Nanobody substitutions against a CULT domain-containing protein

The target is a CULT domain-containing protein from Thermodesulfobacteriota: MYAFRNGGRQGDETTPSVRQKIEKKAGEDEALFCKSCSNRITHRDQTISVSGSHTHTFFNPDGIVFELGCFRNAPGCLPAGEVTSEFTWFSGHVWCFALCRVCGVHLGWHYEMGESVFLGLILARLRE

The starting nanobody, numbered sequentially along its chain: EVQLVESGGGLVQAGGSLRLSCVASGITSSYNMIAWYRQPPGNERDWVATILGSSGVYADSVKGRFTVSRDNAKNTLYLQMNSLEPEDTATYYCWDGDYEIWGQGTLVTVSS

Predicted structure:
Amino acid sequence: MYAFRNGGRQGDETTPSVRQKIEKKAGEDEALFCKSCSNRITHRDQTISVSGSHTHTFFNPDGIVFELGCFRNAPGCLPAGEVTSEFTWFSGHVWCFALCRVCGVHLGWHYEMGESVFLGLILARLRE
Amino acid sequence: EVQLVESGGGLVQAGGSLRLSCVASGITSSYNMIAWYRQPPGNERDWVATILGSSGVYADSVKGRFTVSRDNAKNTLYLQMNSLEPEDTATYYCWDGDYEIWGQGTLVTVSS
């Protein structure tokens, strides 16, 4: 999530912006968290491309738009519900829902084709 | 436009049963994810159960006591609550995971 705004100005606009500097240490990977409860869901190093892209935009039967990111693993997710091929967005894959393991919020879908498994996670429901 | 309206709350004695309803309007897909949450007095909302198609997924605290079901002809989801305990006292809400909307809630009070 980008940036905060200090709406409570204390009379000086020369804020110490250097304290906002983000340093990434060598070898450190960034985790992704459930936006609703902050449970750790997955990591940037789990990012994969499926059908030529990491990100995909799809519509469900009700016309709701989802922007998914594809991940090899997401240990913070709980695969849930019936496995089905109905309305699958990834040809050849069956799917079930993926919920946050802690708070139960719908985070995306668990996909399988043979031994291949990945998660399509709704990026708007994750935070860095 | 999508709306969720809960009903069926009330006062019930420990060990009793109660069935809550969540009427959903504007939802056309049986694969929409709808969940039950509860907010005990003075506490945050806790997840209770989720219905996914015809299957239910449950929080550990309610497994074996609560059952979710769906009647698609009535656009209604049910939460059957059995073996109620005073700790189940809360305002119960349904939530639609696709539309990200909440119902207004229905109060359940379990007395000892």
């Amino acid at each position: 999530m980008y940036a905060f705004r200090n709406g409570g100005r204390q009379g000086d606009e020369t804020t110490p912006s250097v304290r906002q500097k983000i340093e990434k240490k060598a070898g450190e990977d960034e985790a992704l968290f459930c936006k609703s409860c902050s449970n750790r869901i997955t990591h940037r190093d789990q990012t994969i491309s499926v059908s030529g892209s990491h990100t995909h935009t799809f519509f469900n039967p009700d016309g709701i738009v989802f922007e998914l990111g594809c991940f090899r693993n997401a240990p913070g997710c709980l695969p849930a519900g019936e496995v089905t091929s109905e309305f699958t967005w990834f040809s050849g894959h069956v799917w079930c829902f993926a919920l946050c393991r802690v708070c139960g919020v719908h985070l995306g879908w668990h996909y399988e084709m043979g031994e291949s498994v990945f998660l399509g996670l709704i990026l708007a429901r994750l935070r860095e | 436009e999508v709306q969720l309206v809960e009903s069926g709350g009330g006062l019930v004695q420990a060990g009793g049963s109660l069935r809550l309803s969540c009427v959903a309007s504007g939802i056309t897909s049986s694969y929409n994810m709808i969940a039950w949450y509860r907010q005990p007095p003075g506490n945050e909302r806790d997840w209770v159960a989720t219905i996914l198609g015809s299957s239910g997924v449950y929080a550990d605290s309610v497994k074996g006591r609560f059952t979710v079901s769906r009647d698609n002809a009535k656009n209604t989801l049910y939460l059957q609550m059995n073996s109620l305990e005073p700790e189940d006292t809360a305002t119960y809400y349904c939530w639609d995971g696709d539309y990200e909307i909440w119902g207004q809630g229905t109060l359940v009070t379990v007395s000892s």

All structures here are modeled, and every effect on binding is a prediction drawn from them.

In trial 1, p.Glu100Tyr probably leaves the binder holding the target far less tightly. In the starting design, CDR3 residue Glu100 packs against target Arg125 and forms a salt bridge with it. The variant cannot be placed reliably, and losing that charge pair is a likely cause.

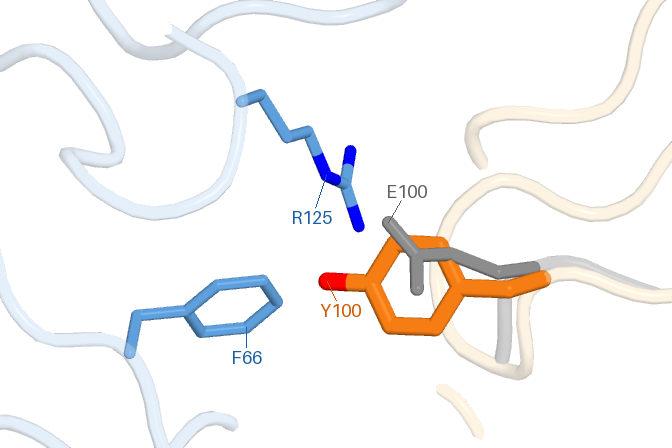
p.Glu100Tyr near target Phe66 and Arg125, overlaid on the earlier pose, with the old side chain gray, the new one orange and target residues blue. In every panel, a dashed line is a polar contact in that particular model; the text counts only contacts that most of the models share.

Binding with p.Ser29Asp/p.Tyr99Arg, in trial 2, is predicted to hold. CDR1 position 29 goes from grazing target Pro61 and Asp62 to making no lasting contact. Arg99 keeps the tyrosine's packing on target Ile64 and adds a salt bridge to Asp62, while binder Tyr31 loses its hydrogen bond to target Glu86. Gain and loss may cancel, and the incumbent stays.

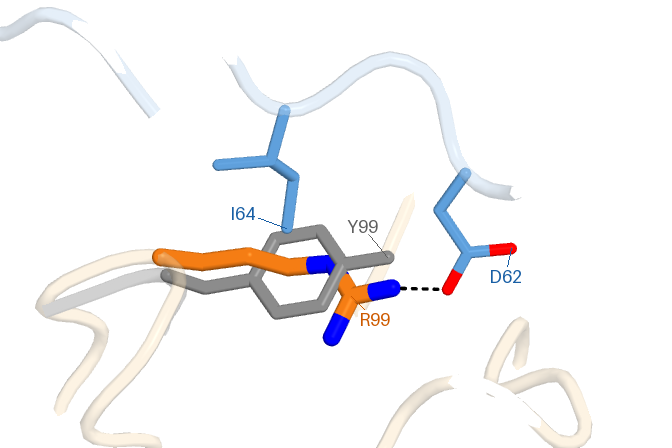
p.Tyr99Arg with target Asp62 and Ile64.

The p.Ser54Gln variant of trial 3 is expected to bind about as well as the incumbent and is not kept. Ser54, in CDR2, only brushes target Glu82, and the longer glutamine finds no stable partner. Binder Tyr99 gains packing on target Asp62, to little apparent effect.

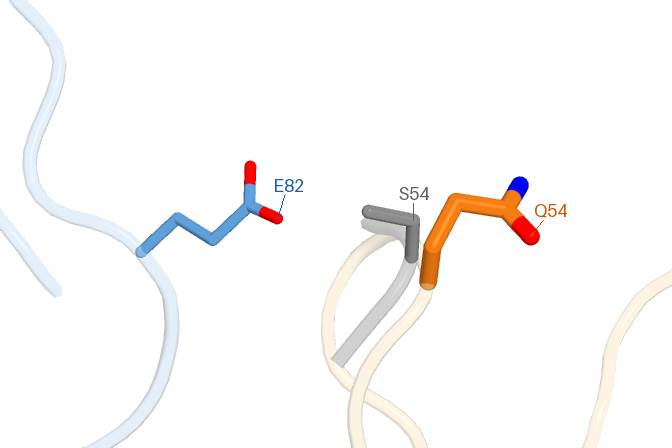
p.Ser54Gln with target Glu82.

In trial 4, p.Leu52Phe/p.Tyr99Val decreases the binder's predicted affinity. In the incumbent, CDR2 residue Leu52 rests on target Ala80, Gly81 and Phe97, and Tyr99 on target Ile64. The variant's pose is uncertain. A rigid ring might fit poorly at 52, or valine might be too short at 99, but the pair cannot separate these explanations.

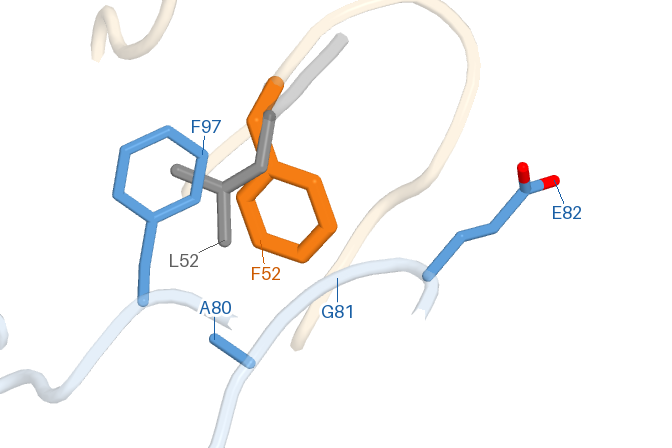
p.Leu52Phe with target Ala80, Gly81, Glu82 and Phe97.

Trial 5, p.Tyr31Gly, probably loosens the binder's grip. Tyr31 packs against target Glu86 and Phe87 and hydrogen-bonds to Glu86. No dependable pose emerges with glycine, which presumably removes that packing and makes CDR1 more flexible.

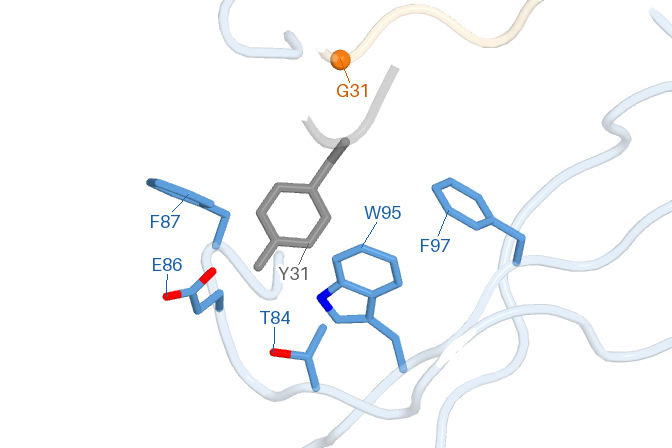
p.Tyr31Gly with target Thr84, Glu86, Phe87, Trp95 and Phe97.

Binding with p.Tyr31Phe/p.Thr50Trp, in trial 6, is predicted to worsen sharply. Phenylalanine keeps the ring at 31 but lacks the hydroxyl. Tryptophan adds considerable bulk in CDR2, where Thr50 already touches target Leu99. Crowding is plausible, though the pose is unresolved and neither substitution is tested alone.

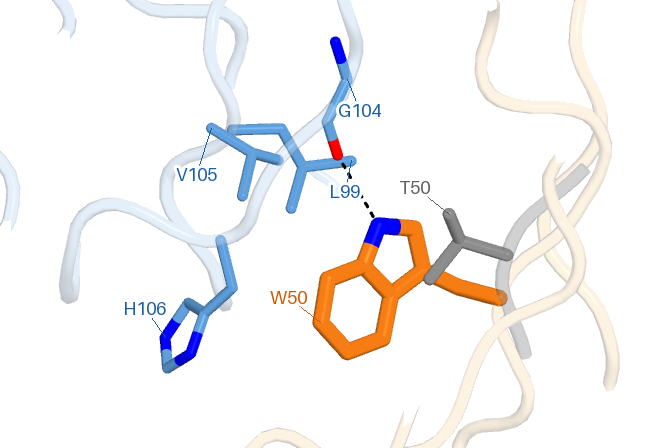
p.Thr50Trp with target Leu99, Gly104, Val105 and His106.

The p.Tyr99Val variant of trial 7 is expected to bind worse. It yields no trustworthy pose, and it shows that valine alone could account for the decline in trial 4. Since arginine was tolerated, position 99 may need length or a polar tip to reach across target Ile64 toward Asp62.

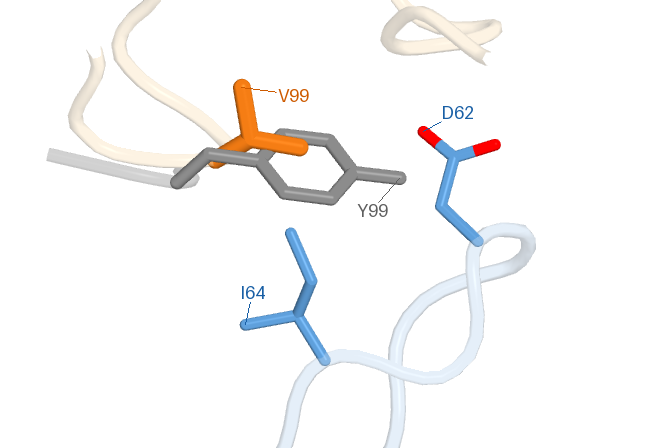
p.Tyr99Val with target Asp62 and Ile64.

In trial 8, p.Asn32Glu/p.Ser54Asp lowers the computed affinity. Binder Asn32 and Ser54 lie at the edge of contact with target Asp62 and Glu82, respectively. Each substitution thus brings an acid near another acid. Repulsion is a reasonable inference, although the model does not settle on a pose.

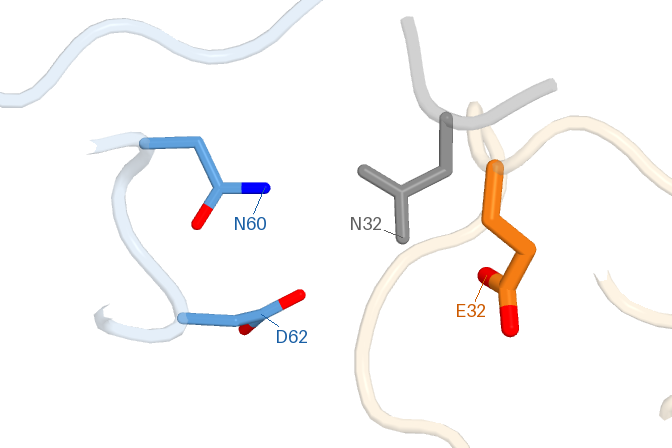
p.Asn32Glu with target Asn60 and Asp62.

In trial 9, p.Leu52Gln probably makes the binder hold the target far more tightly, and the variant becomes the incumbent. Gln52 retains the leucine's contacts with target Gly81 and Phe97, trades Ala80 for Trp95, and forms a backbone-to-backbone hydrogen bond with Glu82. Binder Ser54 gains a backbone hydrogen bond to Glu82 too, while binder Ser29 and Tyr31 pack on target Pro61 and Thr84.

Hydrogen bonds from binder Tyr31 to target Glu86 and from binder Tyr37 to the target's Cys103 backbone disappear. A flexible side chain with a polar end seems to let CDR2 settle better against this partly aromatic, partly polar surface.

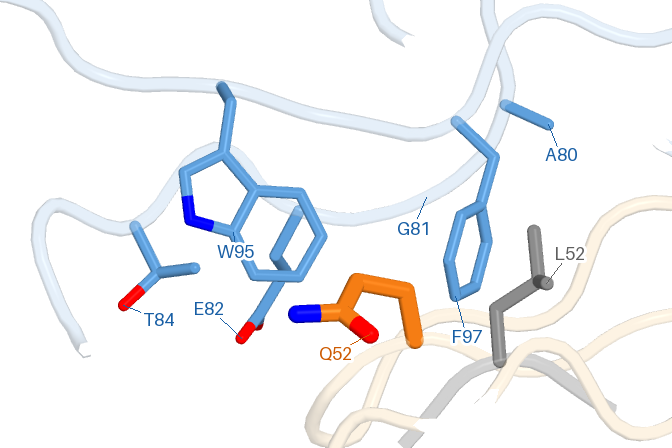
p.Leu52Gln with target Ala80, Gly81, Glu82, Thr84, Trp95 and Phe97.

Binding with p.Ser55Gly/p.Tyr99Leu, in trial 10, is predicted to worsen greatly. In the new incumbent, Ser55 packs on target Gly81 and Glu82, while Tyr99 packs on target Ile64 and hydrogen-bonds to Asp62. The variant has no convincing pose. Leucine, like valine, lacks a polar tip, but glycine may also unsettle CDR2.

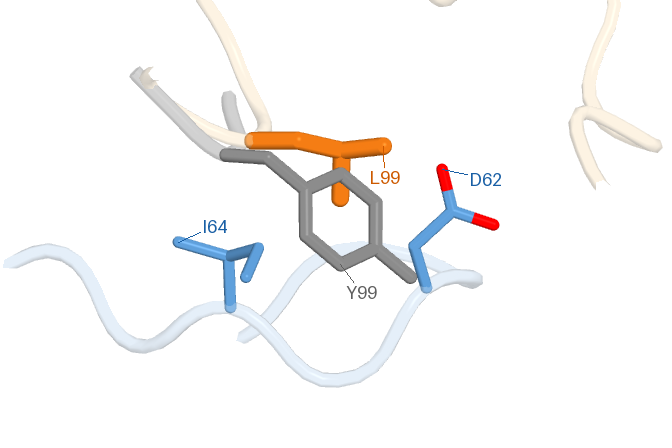
p.Tyr99Leu with target Asp62 and Ile64.

The p.Ser55Ala/p.Val57Ala variant of trial 11 is expected to bind better and takes over as incumbent. Position 55 moves from target Gly81 and Glu82 onto Trp95 and Phe97, and position 57 keeps Ala80 while adding Phe97. Together, the small nonpolar side chains may let CDR2 lie closer to the aromatic rings.

New hydrogen bonds join binder Gln52 to target Trp109, binder Asn32 to target Asn60, and the binder's Ser29 backbone to target Asp62. Binder Tyr31 loses packing on target Thr84 and Trp95, as does binder Met33 on target Leu99.

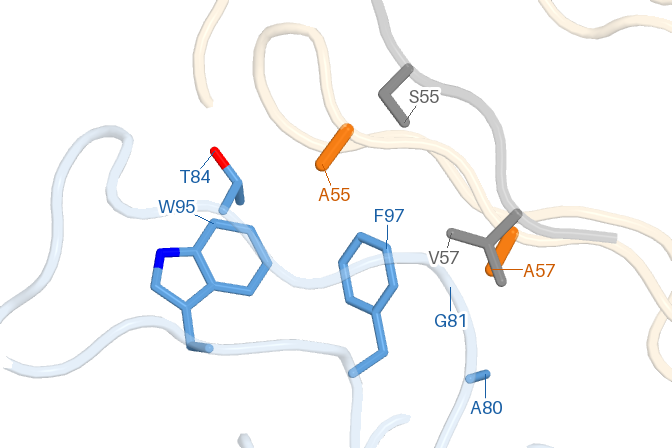
p.Ser55Ala/p.Val57Ala with target Ala80, Gly81, Thr84, Trp95 and Phe97, the old binder overlaid on the new pose.

In trial 12, p.Asp98Arg greatly decreases the predicted affinity. CDR3 residue Asp98 hydrogen-bonds to target Asn60 and packs on Phe66. A positive charge might seem suited to nearby target Asp62, yet the variant cannot be positioned with confidence. Arginine may simply be too long for this site.

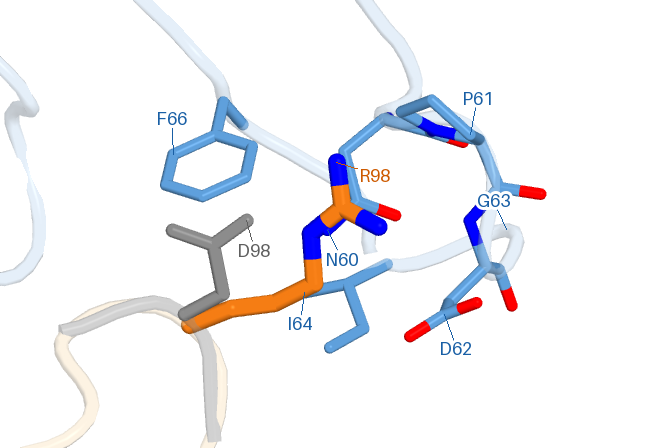
p.Asp98Arg near target Asn60, Asp62, Ile64 and Phe66, overlaid on the earlier pose.

Trial 13, p.Gly97Ser, probably leaves the binder holding on about as tightly. Serine preserves the glycine's backbone hydrogen bond to target Arg125, adds hydrogen bonds to His106 and Arg125, and packs on His106. A small side chain evidently fits, but the extra contacts bring no clear predicted benefit, so glycine stays.

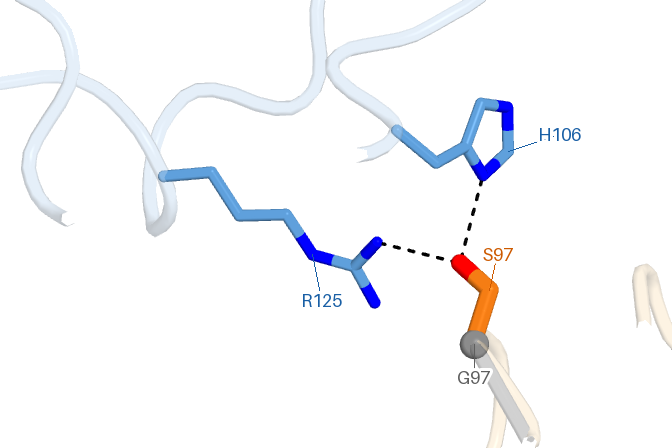
p.Gly97Ser with target His106 and Arg125.

Binding with p.Thr28Arg/p.Asp98Ser, in trial 14, is predicted to hold, and the incumbent remains. In CDR1, Thr28's hydrogen bond to target Asp62 gives way to one from the Arg28 backbone, with no salt bridge. Ser98 keeps the bond to target Asn60 and packs on Ile64 instead of Phe66. This suggests that position 98 needs a compact polar group more than a charge.

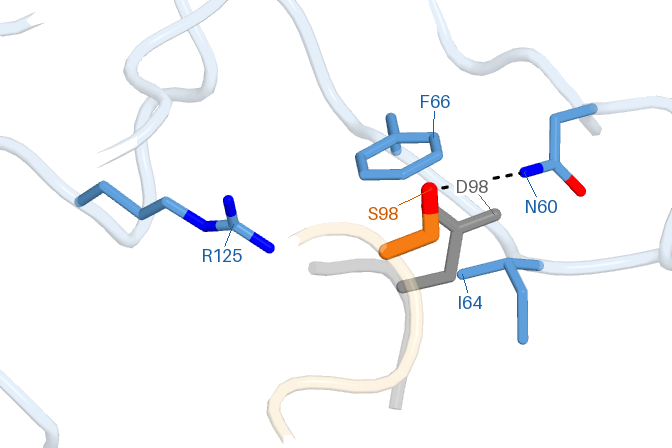
p.Asp98Ser with target Asn60, Ile64, Phe66 and Arg125.

The p.Thr50Val/p.Gly97Phe variant of trial 15 is expected to bind far worse. Thr50, now against target Phe97, loses its hydroxyl but keeps its size. Binder position 97 gains a large ring where its backbone meets target Arg125. Crowding there seems the likelier cause, but with paired substitutions and no reliable pose, this remains a guess.

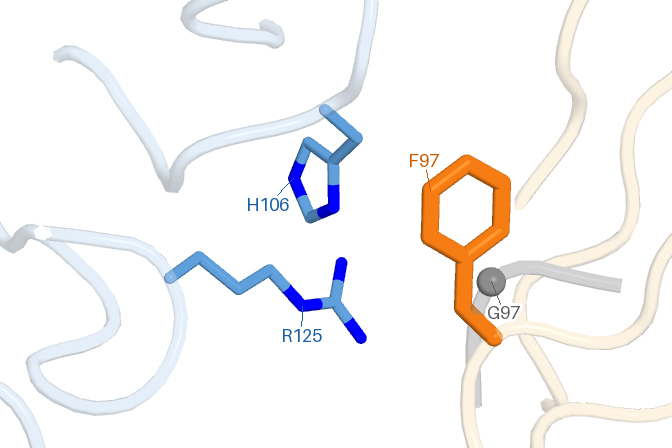
p.Gly97Phe with target His106 and Arg125.

In trial 16, p.Glu100Gly reduces the modeled affinity. The salt bridge and packing with target Arg125 vanish, and glycine makes no persistent contact. Binder Trp95 now packs on Arg125, apparently without making up the loss. Together with the tyrosine result, this points to the value of an acid at 100.

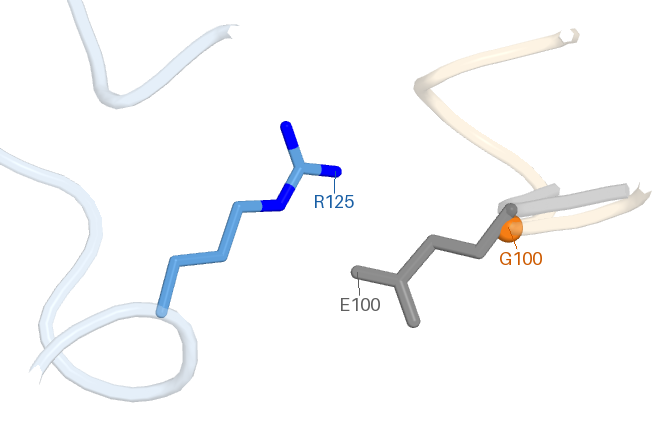
p.Glu100Gly with target Arg125.

In trial 17, p.Met33Phe/p.Asp98Asn probably tightens binding, and the variant becomes the incumbent. In CDR1, Phe33 keeps the methionine's contacts with target Phe97 and His106 and also reaches Leu99. Asn98 retains the hydrogen bond to target Asn60, adds one to Asp62, and shifts its packing from Phe66 to Ile64. The ring may fill the hydrophobic patch better, and the amide can donate a hydrogen bond where aspartate would repel, but their shares are unknown.

CDR1 also rearranges its hydrogen bonds. Binder Ser30 and the Tyr31 backbone replace Thr28 and Ser29 as partners of target Asp62, and binder Asn32 lets go of target Asn60.

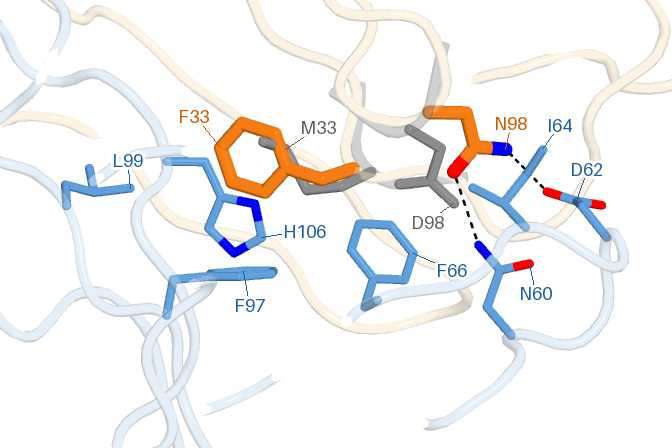
p.Met33Phe/p.Asp98Asn with target Asn60, Asp62, Ile64, Phe66, Phe97, Leu99 and His106.

Binding with p.Phe33Thr/p.Ala57Leu, in trial 18, is predicted to worsen sharply. Thr33 still touches target Phe97 and His106 but not Leu99. Leu57 keeps target Ala80 but trades Phe97 for Leu78. Binder Tyr37 and Trp47 gain contacts with target Cys103, and binder Thr50 with target Leu99, while binder Ser30 and Tyr31 lose their bonds to target Asp62. Less bulk at 33 and more at 57 may together tilt the binder away from that aspartate.

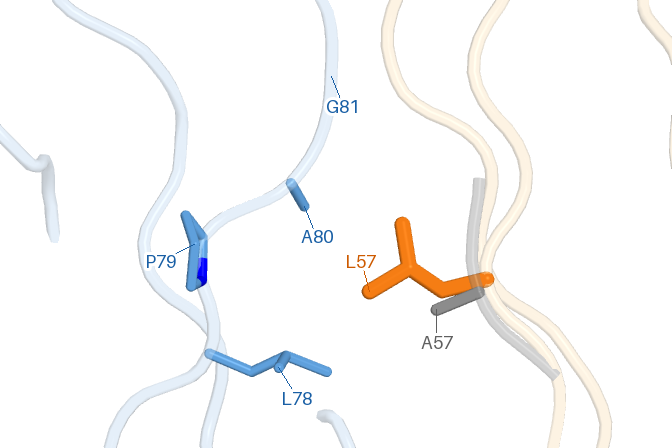
p.Ala57Leu with target Leu78, Pro79, Ala80 and Gly81, the old binder overlaid on the new pose.

The best design is the trial 17 incumbent, carrying p.Met33Phe/p.Leu52Gln/p.Ser55Ala/p.Val57Ala/p.Asp98Asn. It has a confidently modeled interface and is predicted to bind far better than the starting nanobody.

Its sequence is: EVQLVESGGGLVQAGGSLRLSCVASGITSSYNFIAWYRQPPGNERDWVATIQGSAGAYADSVKGRFTVSRDNAKNTLYLQMNSLEPEDTATYYCWDGNYEIWGQGTLVTVSS

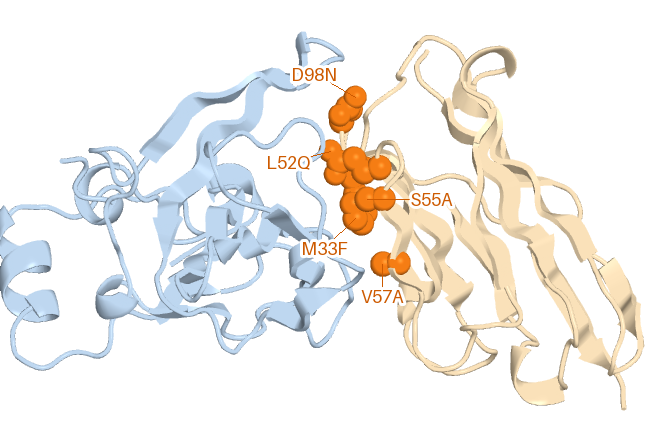
The final complex, with the target pale blue, the binder pale orange and side chains that differ from the start as orange spheres.

The predictions favor close packing over the target's Trp95, Phe97 and Leu99. That means a large hydrophobic residue at binder position 33, alanines at 55 and 57, and above all glutamine at 52, which also hydrogen-bonds to target Trp109. Binder Tyr31 is worth keeping against target Glu86 and Phe87.

Around target Asn60, Asp62 and Ile64, they favor hydrogen bonds from CDR1, a compact polar residue at binder position 98, and a long, polar-tipped one at 99. Target Arg125 is best met by glutamate at binder position 100 and a small residue at 97. The models argue against glycine at 31, valine at 99, arginine at 98 and losing the acid at 100. On evidence from paired substitutions only, they also discourage bulky rings at 50 or 97 and new acids facing target Asp62 or Glu82 from positions 32 and 54.